Researcher: The site on this PEGA domain-containing protein, from a Myxococcales bacterium, mixes greasy aromatic side chains with positive charges, mostly on loops. How can an antibody Fv accommodate both?

The target: MAESRVTLRFEKPSFMLPGSNLVVTLDGQQVFCGDFTTGFETTLDVPPGAHLVTTQIQLGIVRNRTVEVTLEAGRHTVIILQYSRFWGNFTKKPQVFVE

The starting design: VH: QVQLVQSGAEVKKPGSSVKVSCKASGGTYDNYADSWVRQAPGQGLEWMGWIVPEYDEINYAQKFQGRVIITADESSNTAYMELNSLKSEDTAVYYCAKHILLYGDGDDEDNSEEVVIWGQGTMVTVSS VL: DIVLTQTPLSLPVSLGDQASISCRSSQSVVNSYGLTLLHWYLQKPGQSPKLLIYKVSNRASGVPDRFSGSGSGTDFTLKISRVEAEDLGVYFCSQRSGDTTITFGAGTKLELK

Co-folded model of the target and the binder:
């Protein structure tokens, strides 16, 4: 039974903000909790098929975003999360690359 | 050059609904909001709400909550505003406005340019 | 909601005059992400509004340099160094704090004496 490999990445932001907590979950399991300004990257092996990625960030108020991604068996998918200060949340359309 | 073209003027009876369209042509953008603003005769600008498709965000002004529905059809580059339970005080010109964020080098919002493009306006007259 | 108070509501001028328009907010308009989304629009008679100034002091494309915006905190100013006939109309300030609604000032009518 082939697994799927996923890398969740958030690049260190180029803008200056007060320190803030970012929580990222994959299917409800926390895969990152830390300072938003550091960026993060984590890699997991998960079953193929549909998965839910959730970001929660606290900058004045708490903002949540849930995105569904479909992962292919035996492939490595890289998901680059993107945040906008202008709109105040993570985009619903992260960059997705299959390797 | 992006242009916004709105649907034509409408005359409505009290208690009815109106749905105004706003079609964008001449280009596409990834980072935008479609806003609706009305102006009663001789009055100022009143923001009604907006939709930010990239972020699944819809926000309404408190005054219109429960009466206004803002939607967007990305495939046709058209935004819609529906106002229900019309009253005579809803007589106004209704504008759509597209707020576009353009990034410079490095995806840096501090250096971003903001463009706001307005439609021509749609007169909605509510009379018995 | 954040209330924007514009003064004056009517500004009679002669062509060539300087003009100064104030916009005062009921609370800070800096959003939680450090952006100040305070904008100025001009609405000429019979036309849709047009963006003049975004983010306090940045002129929109095609706006002449006789227009300038300034301010911070709760106090913002639009200045026109030499009024031309094409500048006549109603000026609105607006704000968005990033996670709240957009509001407009009541407008300032720039008109000939």
């Amino acid at each position: 039974m082939a697994e799927s490999r996923v890398t969740l990445r958030f690049e260190k932001p180029s803008f200056m903000l007060p320190g803030s907590n970012l929580v990222v979950t994959l299917d409800g399991q926390q895969v990152f909790c830390g300072d938003f300004t550091t960026g993060f990257e984590t890699t997991l092996d998960v079953p193929p098929g549909a998965h839910l990625v959730t970001t929660q960030i606290q900058l004045g108020i708490v903002r949540n975003r849930t995105v569904e991604v479909t992962l292919e068996a035996g492939r490595h998918t890289v998901i680059i999360l993107q945040y906008s200060r202008f709109w105040g949340n993570f985009t619903k359309k992260p960059q997705v690359f299959v390797e | 050059q992006v242009q916004l073209v709105q649907s034509g003027a409408e005359v409505k009876k009290p208690g009815s609904s109106v749905k105004v369209s706003c079609k964008a042509s001449g280009g596409t953008y990834d980072n935008y909001a479609d806003s609706w603003v009305r102006q009663a005769p001789g009055q100022g600008l009143e923001w009604m709400g907006w939709i930010v498709p990239e972020y699944d965000e819809i926000n309404y002004a408190q005054k219109f909550q429960g009466r206004v529905i803002i939607t967007a059809d990305e495939s046709s580059n058209t935004a819609y505003m529906e106002l229900n339970s019309l009253k005579s005080e809803d007589t106004a010109v209704y504008y759509c406005a597209k707020h576009i964020l353009l990034y410079g080098d490095g995806d840096d919002e501090d250096n971003s340019e903001e463009v706001v493009i307005w439609g021509q306006g749609t007169m909605v007259t509510v009379s018995s | 909601d954040i209330v924007l108070t514009q003064t004056p509501l009517s500004l009679p001028v002669s062509l060539g005059d300087q003009a100064s328009i104030s916009c005062r907010s009921s609370q800070s308009v800096v959003n939680s992400y450090g952006l100040t989304l305070l904008h100025w629009y001009l609405q000429k008679p019979g036309q849709s509004p047009k963006l003049l100034i975004y983010k306090v002091s940045n002129r929109a494309s095609g706006v002449p340099d006789r227009f300038s915006g300034s301010g911070s905190g709760t106090d913002f100013t639009l200045k026109i160094s030499r009024v031309e006939a094409e500048d006549l109309g109603v000026y609105f300030c607006s704000q968005r704090s990033g996670d709240t609604t957009i509001t407009f000032g009541a407008g300032t009518k720039l008109e000939l004496k």

Modeller: At the start, the heavy chain surrounds target W87, both chains meet target F86, and acidic residues pair with target R63, R65, R85 and K92. Numbering runs sequentially along each chain. All structures and binding outcomes here are computational judgements, not measurements.

Researcher: With heavy E to N at position 109 and E to V at position 114, does binding go down?

Modeller: Yes, predicted binding falls. Heavy E109 hydrogen-bonds to target S84 and the backbone of R85 and F86, while heavy E114 lies against target F86. The mutant has no reliable pose. Shorter, neutral asparagine may not sustain those bonds, but either substitution could be responsible.

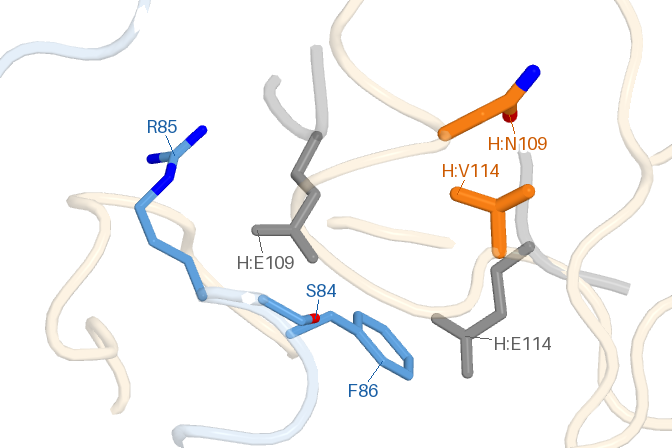
Heavy E to N at 109 and E to V at 114, overlaid on the earlier pose, with old side chains gray, new ones orange and target S84, R85 and F86 blue. Dashes in these pictures mark polar contacts in a single prediction; the text goes by what most predictions agree on, which may be fewer bonds.

Researcher: How do heavy N to S at position 31, heavy A to S at position 33 and light D to I at position 99 alter recognition?

Modeller: Predicted recognition is about the same, so we keep the starting design. The serines preserve the hydrogen bond and packing with target W87. Light I99 gives up packing on target I61 and the salt bridge to R63, suggesting that bridge is dispensable.

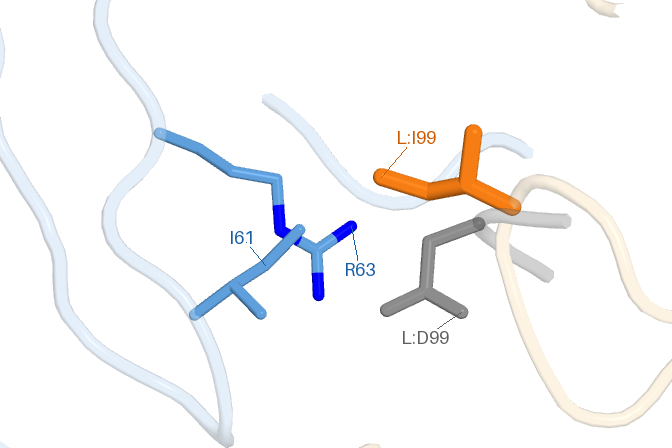
Light D to I at 99, with target I61 and R63.

Researcher: Will heavy D to S at position 56 and light Y to S at position 33 strengthen engagement?

Modeller: No, engagement is predicted to weaken. Heavy D56 forms salt bridges with target R65 and K92, and light Y33 rests against target L59, R85 and G88. Serines offer neither the charge nor the ring, and no dependable pose emerges to show which matters.

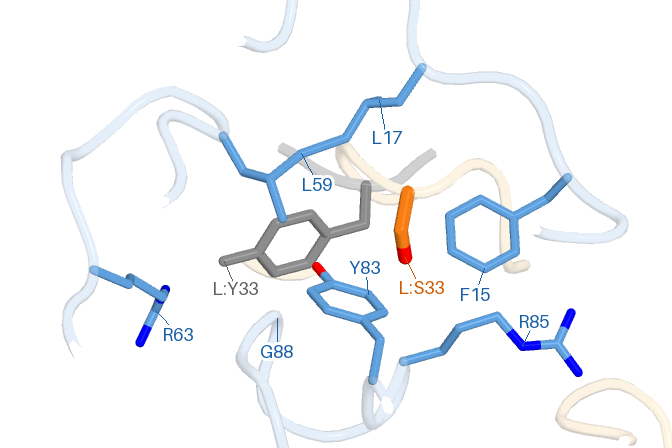
Light Y to S at 33, with target L59, R85 and G88.

Researcher: After heavy E to L at position 54 alone, does binding drop?

Modeller: Yes, computed binding drops. The glutamate in CDR-H2 hydrogen-bonds to target T91, which a leucine side chain cannot do. That bond may matter in this version of the loop, though the mutant's placement is uncertain.

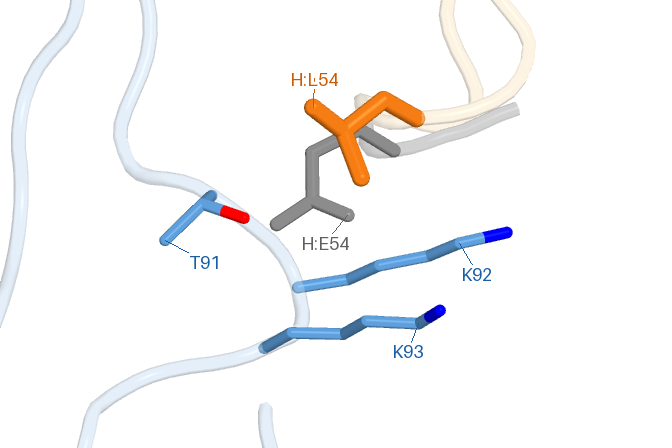
Heavy E to L at 54, with target T91 and K92.

Researcher: What happens to recognition with heavy A to Y at position 33 and D to G at position 56, plus light S to I at position 32 and L to Y at position 35?

Modeller: Predicted recognition worsens, without a trustworthy pose. Heavy A33 sits against target W87 and light L35 against target R85 and F86, where tyrosines might crowd. Glycine cannot keep heavy D56's salt bridges, nor isoleucine the side-chain hydrogen bond from light S32 to target L59's backbone. The effects are inseparable.

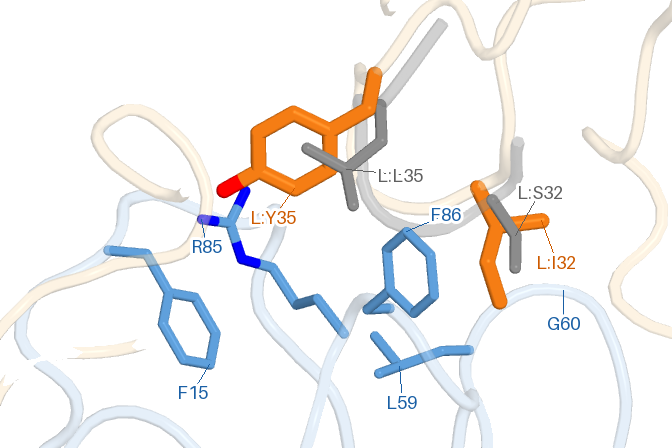
Light L to Y at 35 and S to I at 32, overlaid on the earlier pose, with target L59, R85 and F86.

Researcher: Will light R to S at position 96 give a stronger hold?

Modeller: No, the predicted hold is weaker. This CDR-L3 arginine hydrogen-bonds to the backbone of target F86. Serine is probably too short to reach, although the mutant cannot be placed with confidence.

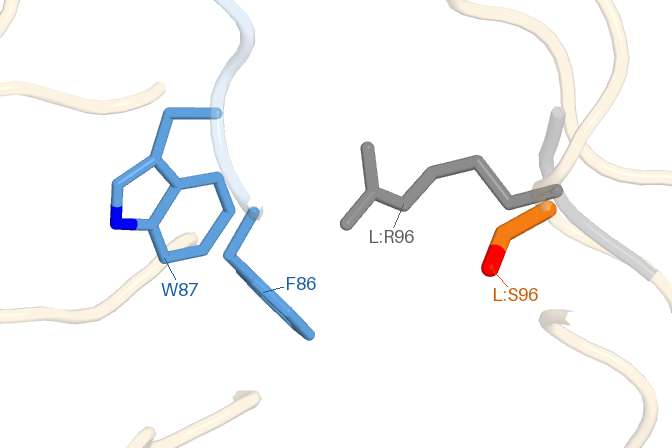
Light R to S at 96, overlaid on the earlier pose, with target F86 and W87.

Researcher: With heavy Y to S at position 32, heavy P to I at position 53 and light Y to N at position 33, does binding go down?

Modeller: No, predicted binding rises, and this becomes the working design. Light N33 trades the tyrosine's contacts with target L59 and G88 for hydrogen bonds to target Y83 and the R85 backbone. An amide both donates and accepts, which may suit this spot. Heavy 32 still grazes target W87, heavy 53 keeps its backbone bond to target K92, and light D99 loses its bridge to target R63. No substitution can claim the gain alone.

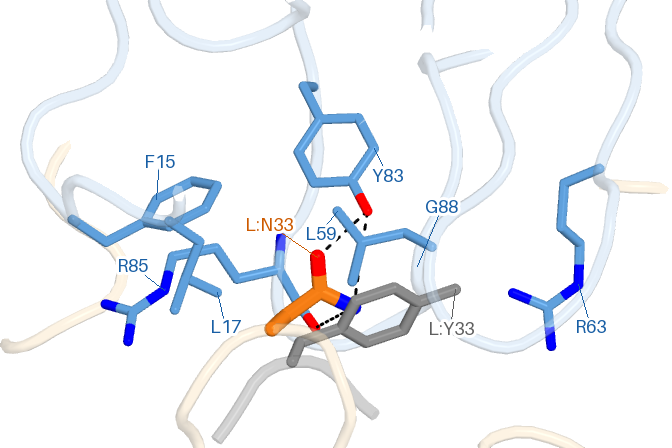
Light Y to N at 33, with target L59, Y83, R85 and G88.

Researcher: How do heavy Y to L at position 55 and D to S at position 108 affect recognition?

Modeller: Computed recognition improves, and both are carried forward. Heavy L55 still packs against target W87 and N89, and meets target R65 through a backbone hydrogen bond instead of packing. Heavy E54 gains a backbone bond with target K92, while light D99 loses one to target R63. The smaller leucine may let CDR-H2 settle better. Heavy 108 makes no lasting contact either way, but could contribute indirectly.

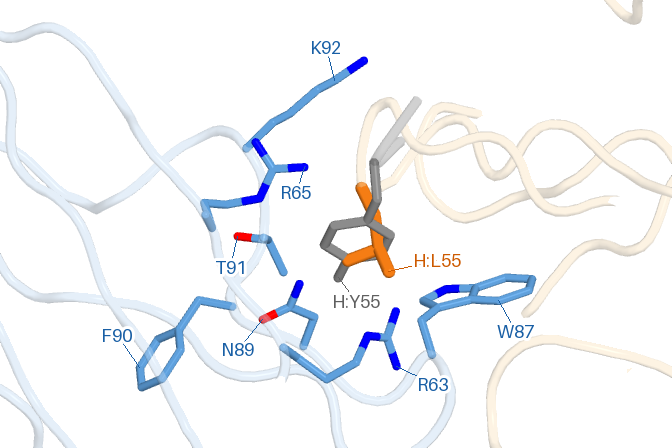
Heavy Y to L at 55, with target R65, W87, N89 and K92.

Researcher: On this background, will heavy E to L at position 54 strengthen engagement?

Modeller: Yes, predicted engagement is stronger, and leucine joins the working design. By now the glutamate packs against target W87 and T91 without its original hydrogen bond to T91. Leucine keeps that packing and the backbone bond to target K92, plausibly sparing the cost of burying a charge. Heavy E57 gains a hydrogen bond to target N89, and light N33 loses one to the target R85 backbone. The same substitution hurt earlier, so its value depends on the surrounding sequence.

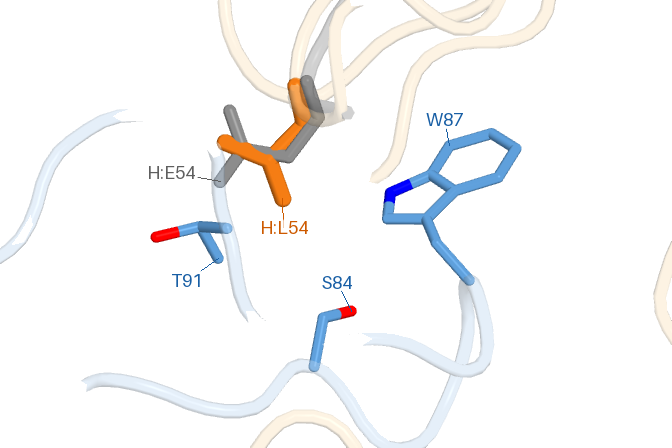
Heavy E to L at 54, with target W87 and T91.

Researcher: With heavy W to V at position 50 and E to W at position 57, plus light G to K at position 34 and D to F at position 99, does binding fall?

Modeller: Yes, predicted binding falls sharply, leaving no reliable pose. Heavy W50's ring against target W87 is gone, as is the carboxylate of heavy E57 that pairs with target R63 and N89. Light 34 and 99 only brush the target beforehand, and lysine at 34 might repel target R85. Any of these could contribute.

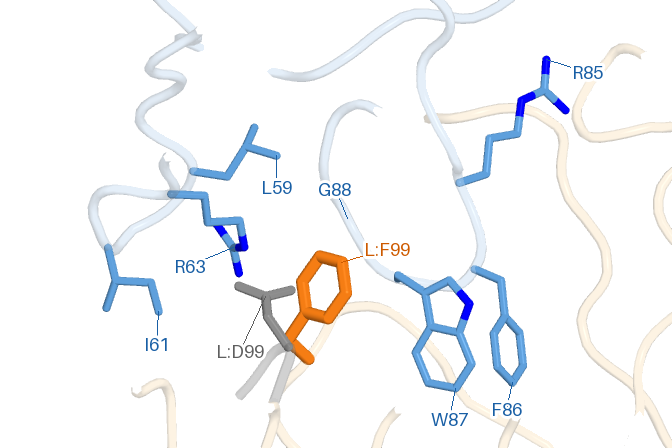
Light D to F at 99, with target L59, I61, R63 and W87.

Researcher: How does recognition respond to heavy S to L at position 32, L to F at position 101 and D to Y at position 110?

Modeller: Predicted recognition is much worse. Tyrosine cannot replace heavy D110's salt bridge to target R85. The other substitutions add bulk where heavy L101 meets target F86 and heavy S32 grazes target W87. With the pose uncertain, lost charge and crowding are both possible causes.

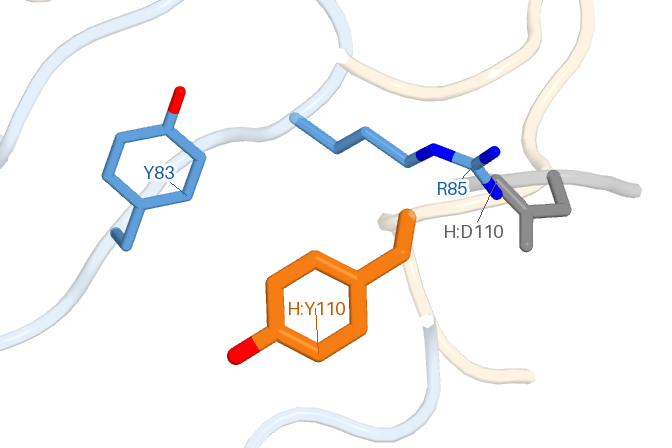
Heavy D to Y at 110, overlaid on the earlier pose, with target Y83 and R85.

Researcher: Will heavy E to L at position 114, with light S to A at position 32, G to S at position 98 and D to E at position 99, strengthen engagement?

Modeller: Yes, modelled engagement strengthens, and all four enter the working design. Heavy L114 offers target F86 a nonpolar partner in place of an acid. Light E99 packs against target I61 and R63, which the shorter aspartate only skims. Light A32 stays against target L59 without serine's hydrogen bond, light S98 loses glycine's faint contact with target I61, and heavy E57 drops its bond to target N89. Better packing may explain the gain, which belongs to the group.

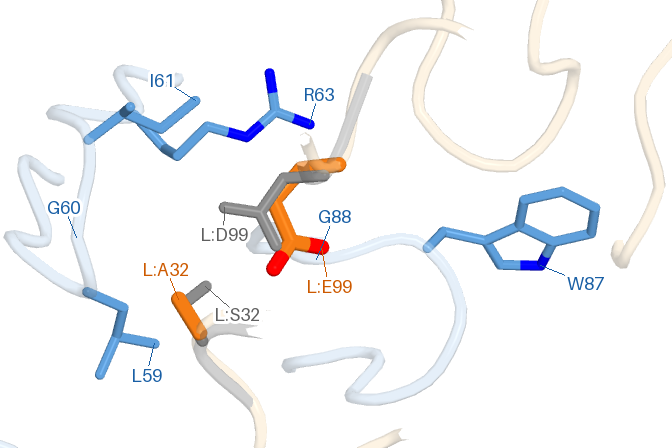
Light D to E at 99 and S to A at 32, with target L59, I61 and R63.

Researcher: After heavy V to F at position 52, does binding decline?

Modeller: Yes, predicted binding declines steeply. Phenylalanine still touches target W87, and heavy L55 gains packing on target R65. But heavy L54 loses its packing on target W87 and T91 and its backbone bond to K92. The larger ring seems to displace the neighbouring part of the loop.

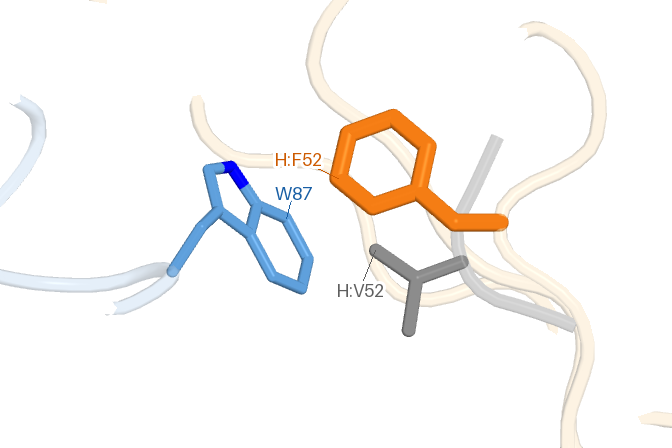
Heavy V to F at 52, with the old binder overlaid on the new pose, beside target W87.

Researcher: How do heavy L to Y at position 101 and light R to K at position 96 change recognition?

Modeller: Computed recognition becomes far worse. Light K96 keeps the bond to target F86's backbone, and heavy Y101 reaches target W87 as well as F86. Heavy S112 and light L35 also gain packing on target F86. However, heavy L114 loses that contact, and heavy E109 loses its bonds to target S84 and the F86 backbone. The tyrosine may rearrange CDR-H3, though the lysine could share the blame.

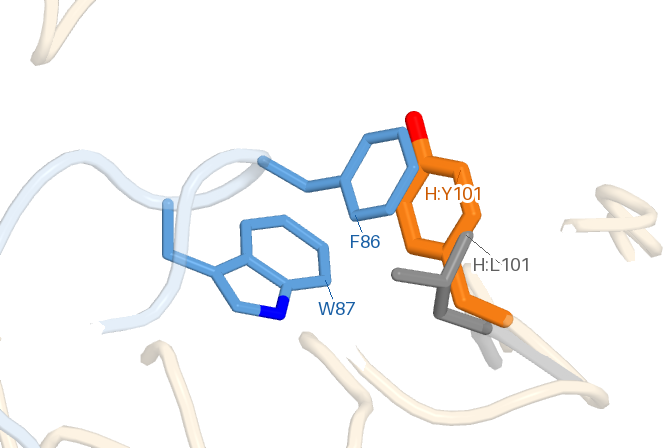
Heavy L to Y at 101, with target F86 and W87.

Researcher: Will heavy L to D at position 55, with light N to F at position 33 and T to S at position 36, tighten the hold?

Modeller: No, the predicted hold is much weaker, with no dependable pose. Aspartate puts charge where heavy L55 packs against target W87, N89 and T91. Phenylalanine lacks light N33's ability to hydrogen-bond to target Y83. Both are plausible causes, while light T36 has no stable target contact to lose.

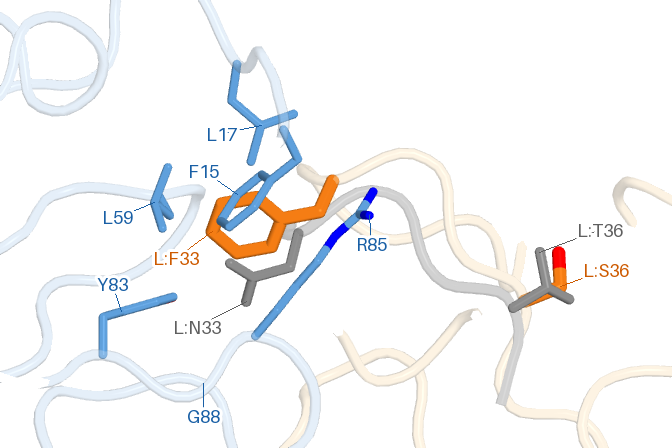
Light N to F at 33 and T to S at 36, overlaid on the earlier pose, with target L17, Y83 and R85.

Researcher: With heavy S to Y at position 32 and L to Y at position 55, restoring the starting residues, does binding go down?

Modeller: Yes, predicted binding drops a long way. Heavy Y32 only grazes target W87, as serine does. Heavy Y55 adds contacts with target S84 and F90, but heavy L54 comes away from target W87 and T91. The tyrosine and that leucine may compete for room, though position 32 is not ruled out.

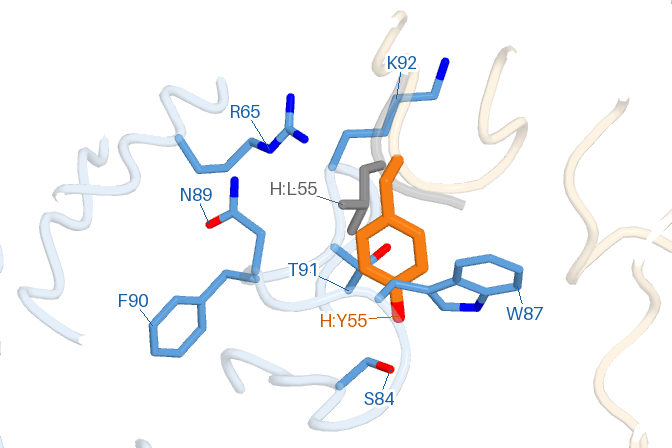
Heavy L to Y at 55, with target S84, W87, N89, F90 and T91.

Researcher: How does heavy I to P at position 53 alter recognition?

Modeller: Predicted recognition worsens. The backbone bond to target K92 survives, but heavy L54 no longer packs against target W87. Proline's constrained backbone may position its neighbour less well, and this single substitution supports isoleucine in the present loop.

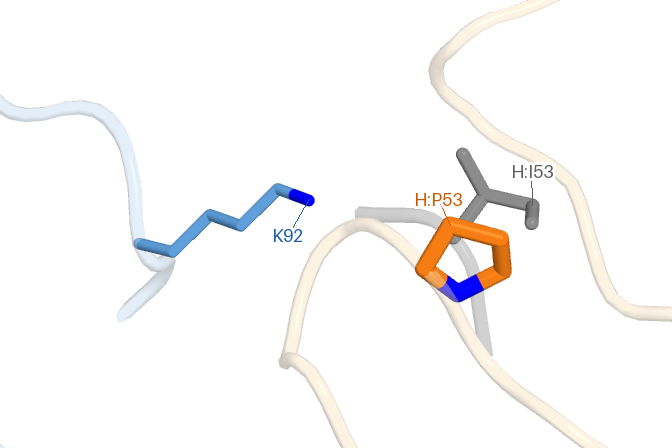
Heavy I to P at 53, with target K92.

Researcher: Will heavy N to T at position 31 and L to D at position 55, plus light A to V at position 32 and R to P at position 96, strengthen engagement?

Modeller: No, predicted engagement is far weaker, and the pose is unresolved. Aspartate again replaces leucine against target W87, and proline cannot supply arginine's bond to the target F86 backbone. Heavy N31's bond to target W87 and light A32's fit against target L59 may also suffer. The causes cannot be separated.

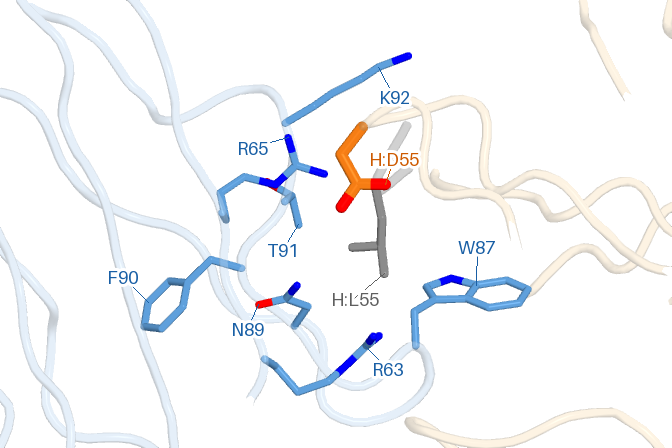
Heavy L to D at 55, overlaid on the earlier pose, with target R65, W87, N89 and T91.

Researcher: Which design comes out best, and what does this target want?

Modeller: The working design, with heavy S32, I53, L54, L55, S108 and L114 and light A32, N33, S98 and E99. Its predicted binding is far better than the start's, and its modelled interface is confident.

Its sequence: VH: QVQLVQSGAEVKKPGSSVKVSCKASGGTYDNSADSWVRQAPGQGLEWMGWIVILLDEINYAQKFQGRVIITADESSNTAYMELNSLKSEDTAVYYCAKHILLYGDGDSEDNSELVVIWGQGTMVTVSS VL: DIVLTQTPLSLPVSLGDQASISCRSSQSVVNANGLTLLHWYLQKPGQSPKLLIYKVSNRASGVPDRFSGSGSGTDFTLKISRVEAEDLGVYFCSQRSSETTITFGAGTKLELK

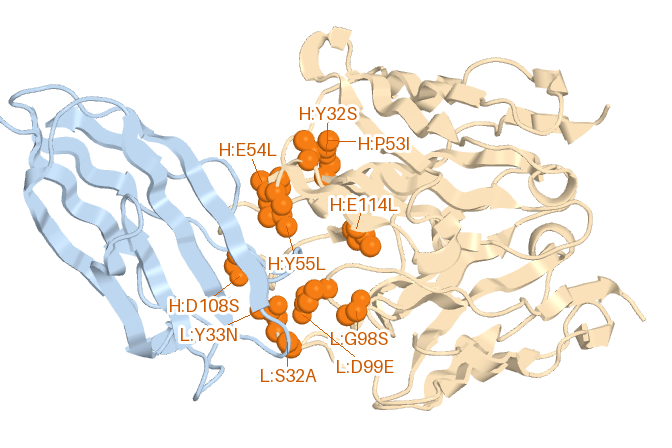
The whole final complex, with the target pale blue, the binder pale orange and side chains that differ from the start as orange spheres.

Modeller: The predictions favor a close, mostly nonpolar fit around the target's exposed rings. Target W87 takes heavy A33, W50, V52, L54 and L55, with heavy I53 apparently positioning the loop and heavy N31 adding a hydrogen bond. Target F86 takes leucines at heavy 101 and 114 and light 37.

They also favor keeping polar partners around that core: heavy E109 and light R96 for the target backbone, and light N33 for target Y83. Acids at heavy 110 and 57 pair with target R85 and R63, and those at heavy 30 and 74 with target K92. Many of these preferences rest on contacts or grouped substitutions alone.

They argue against phenylalanine at heavy 52, proline at heavy 53 and serine at light 96, and less directly against aromatics at heavy 55 or 101 and aspartate at heavy 55. Leucine at heavy 54 is favored only in the revised background, so judge each side chain together with its neighbours.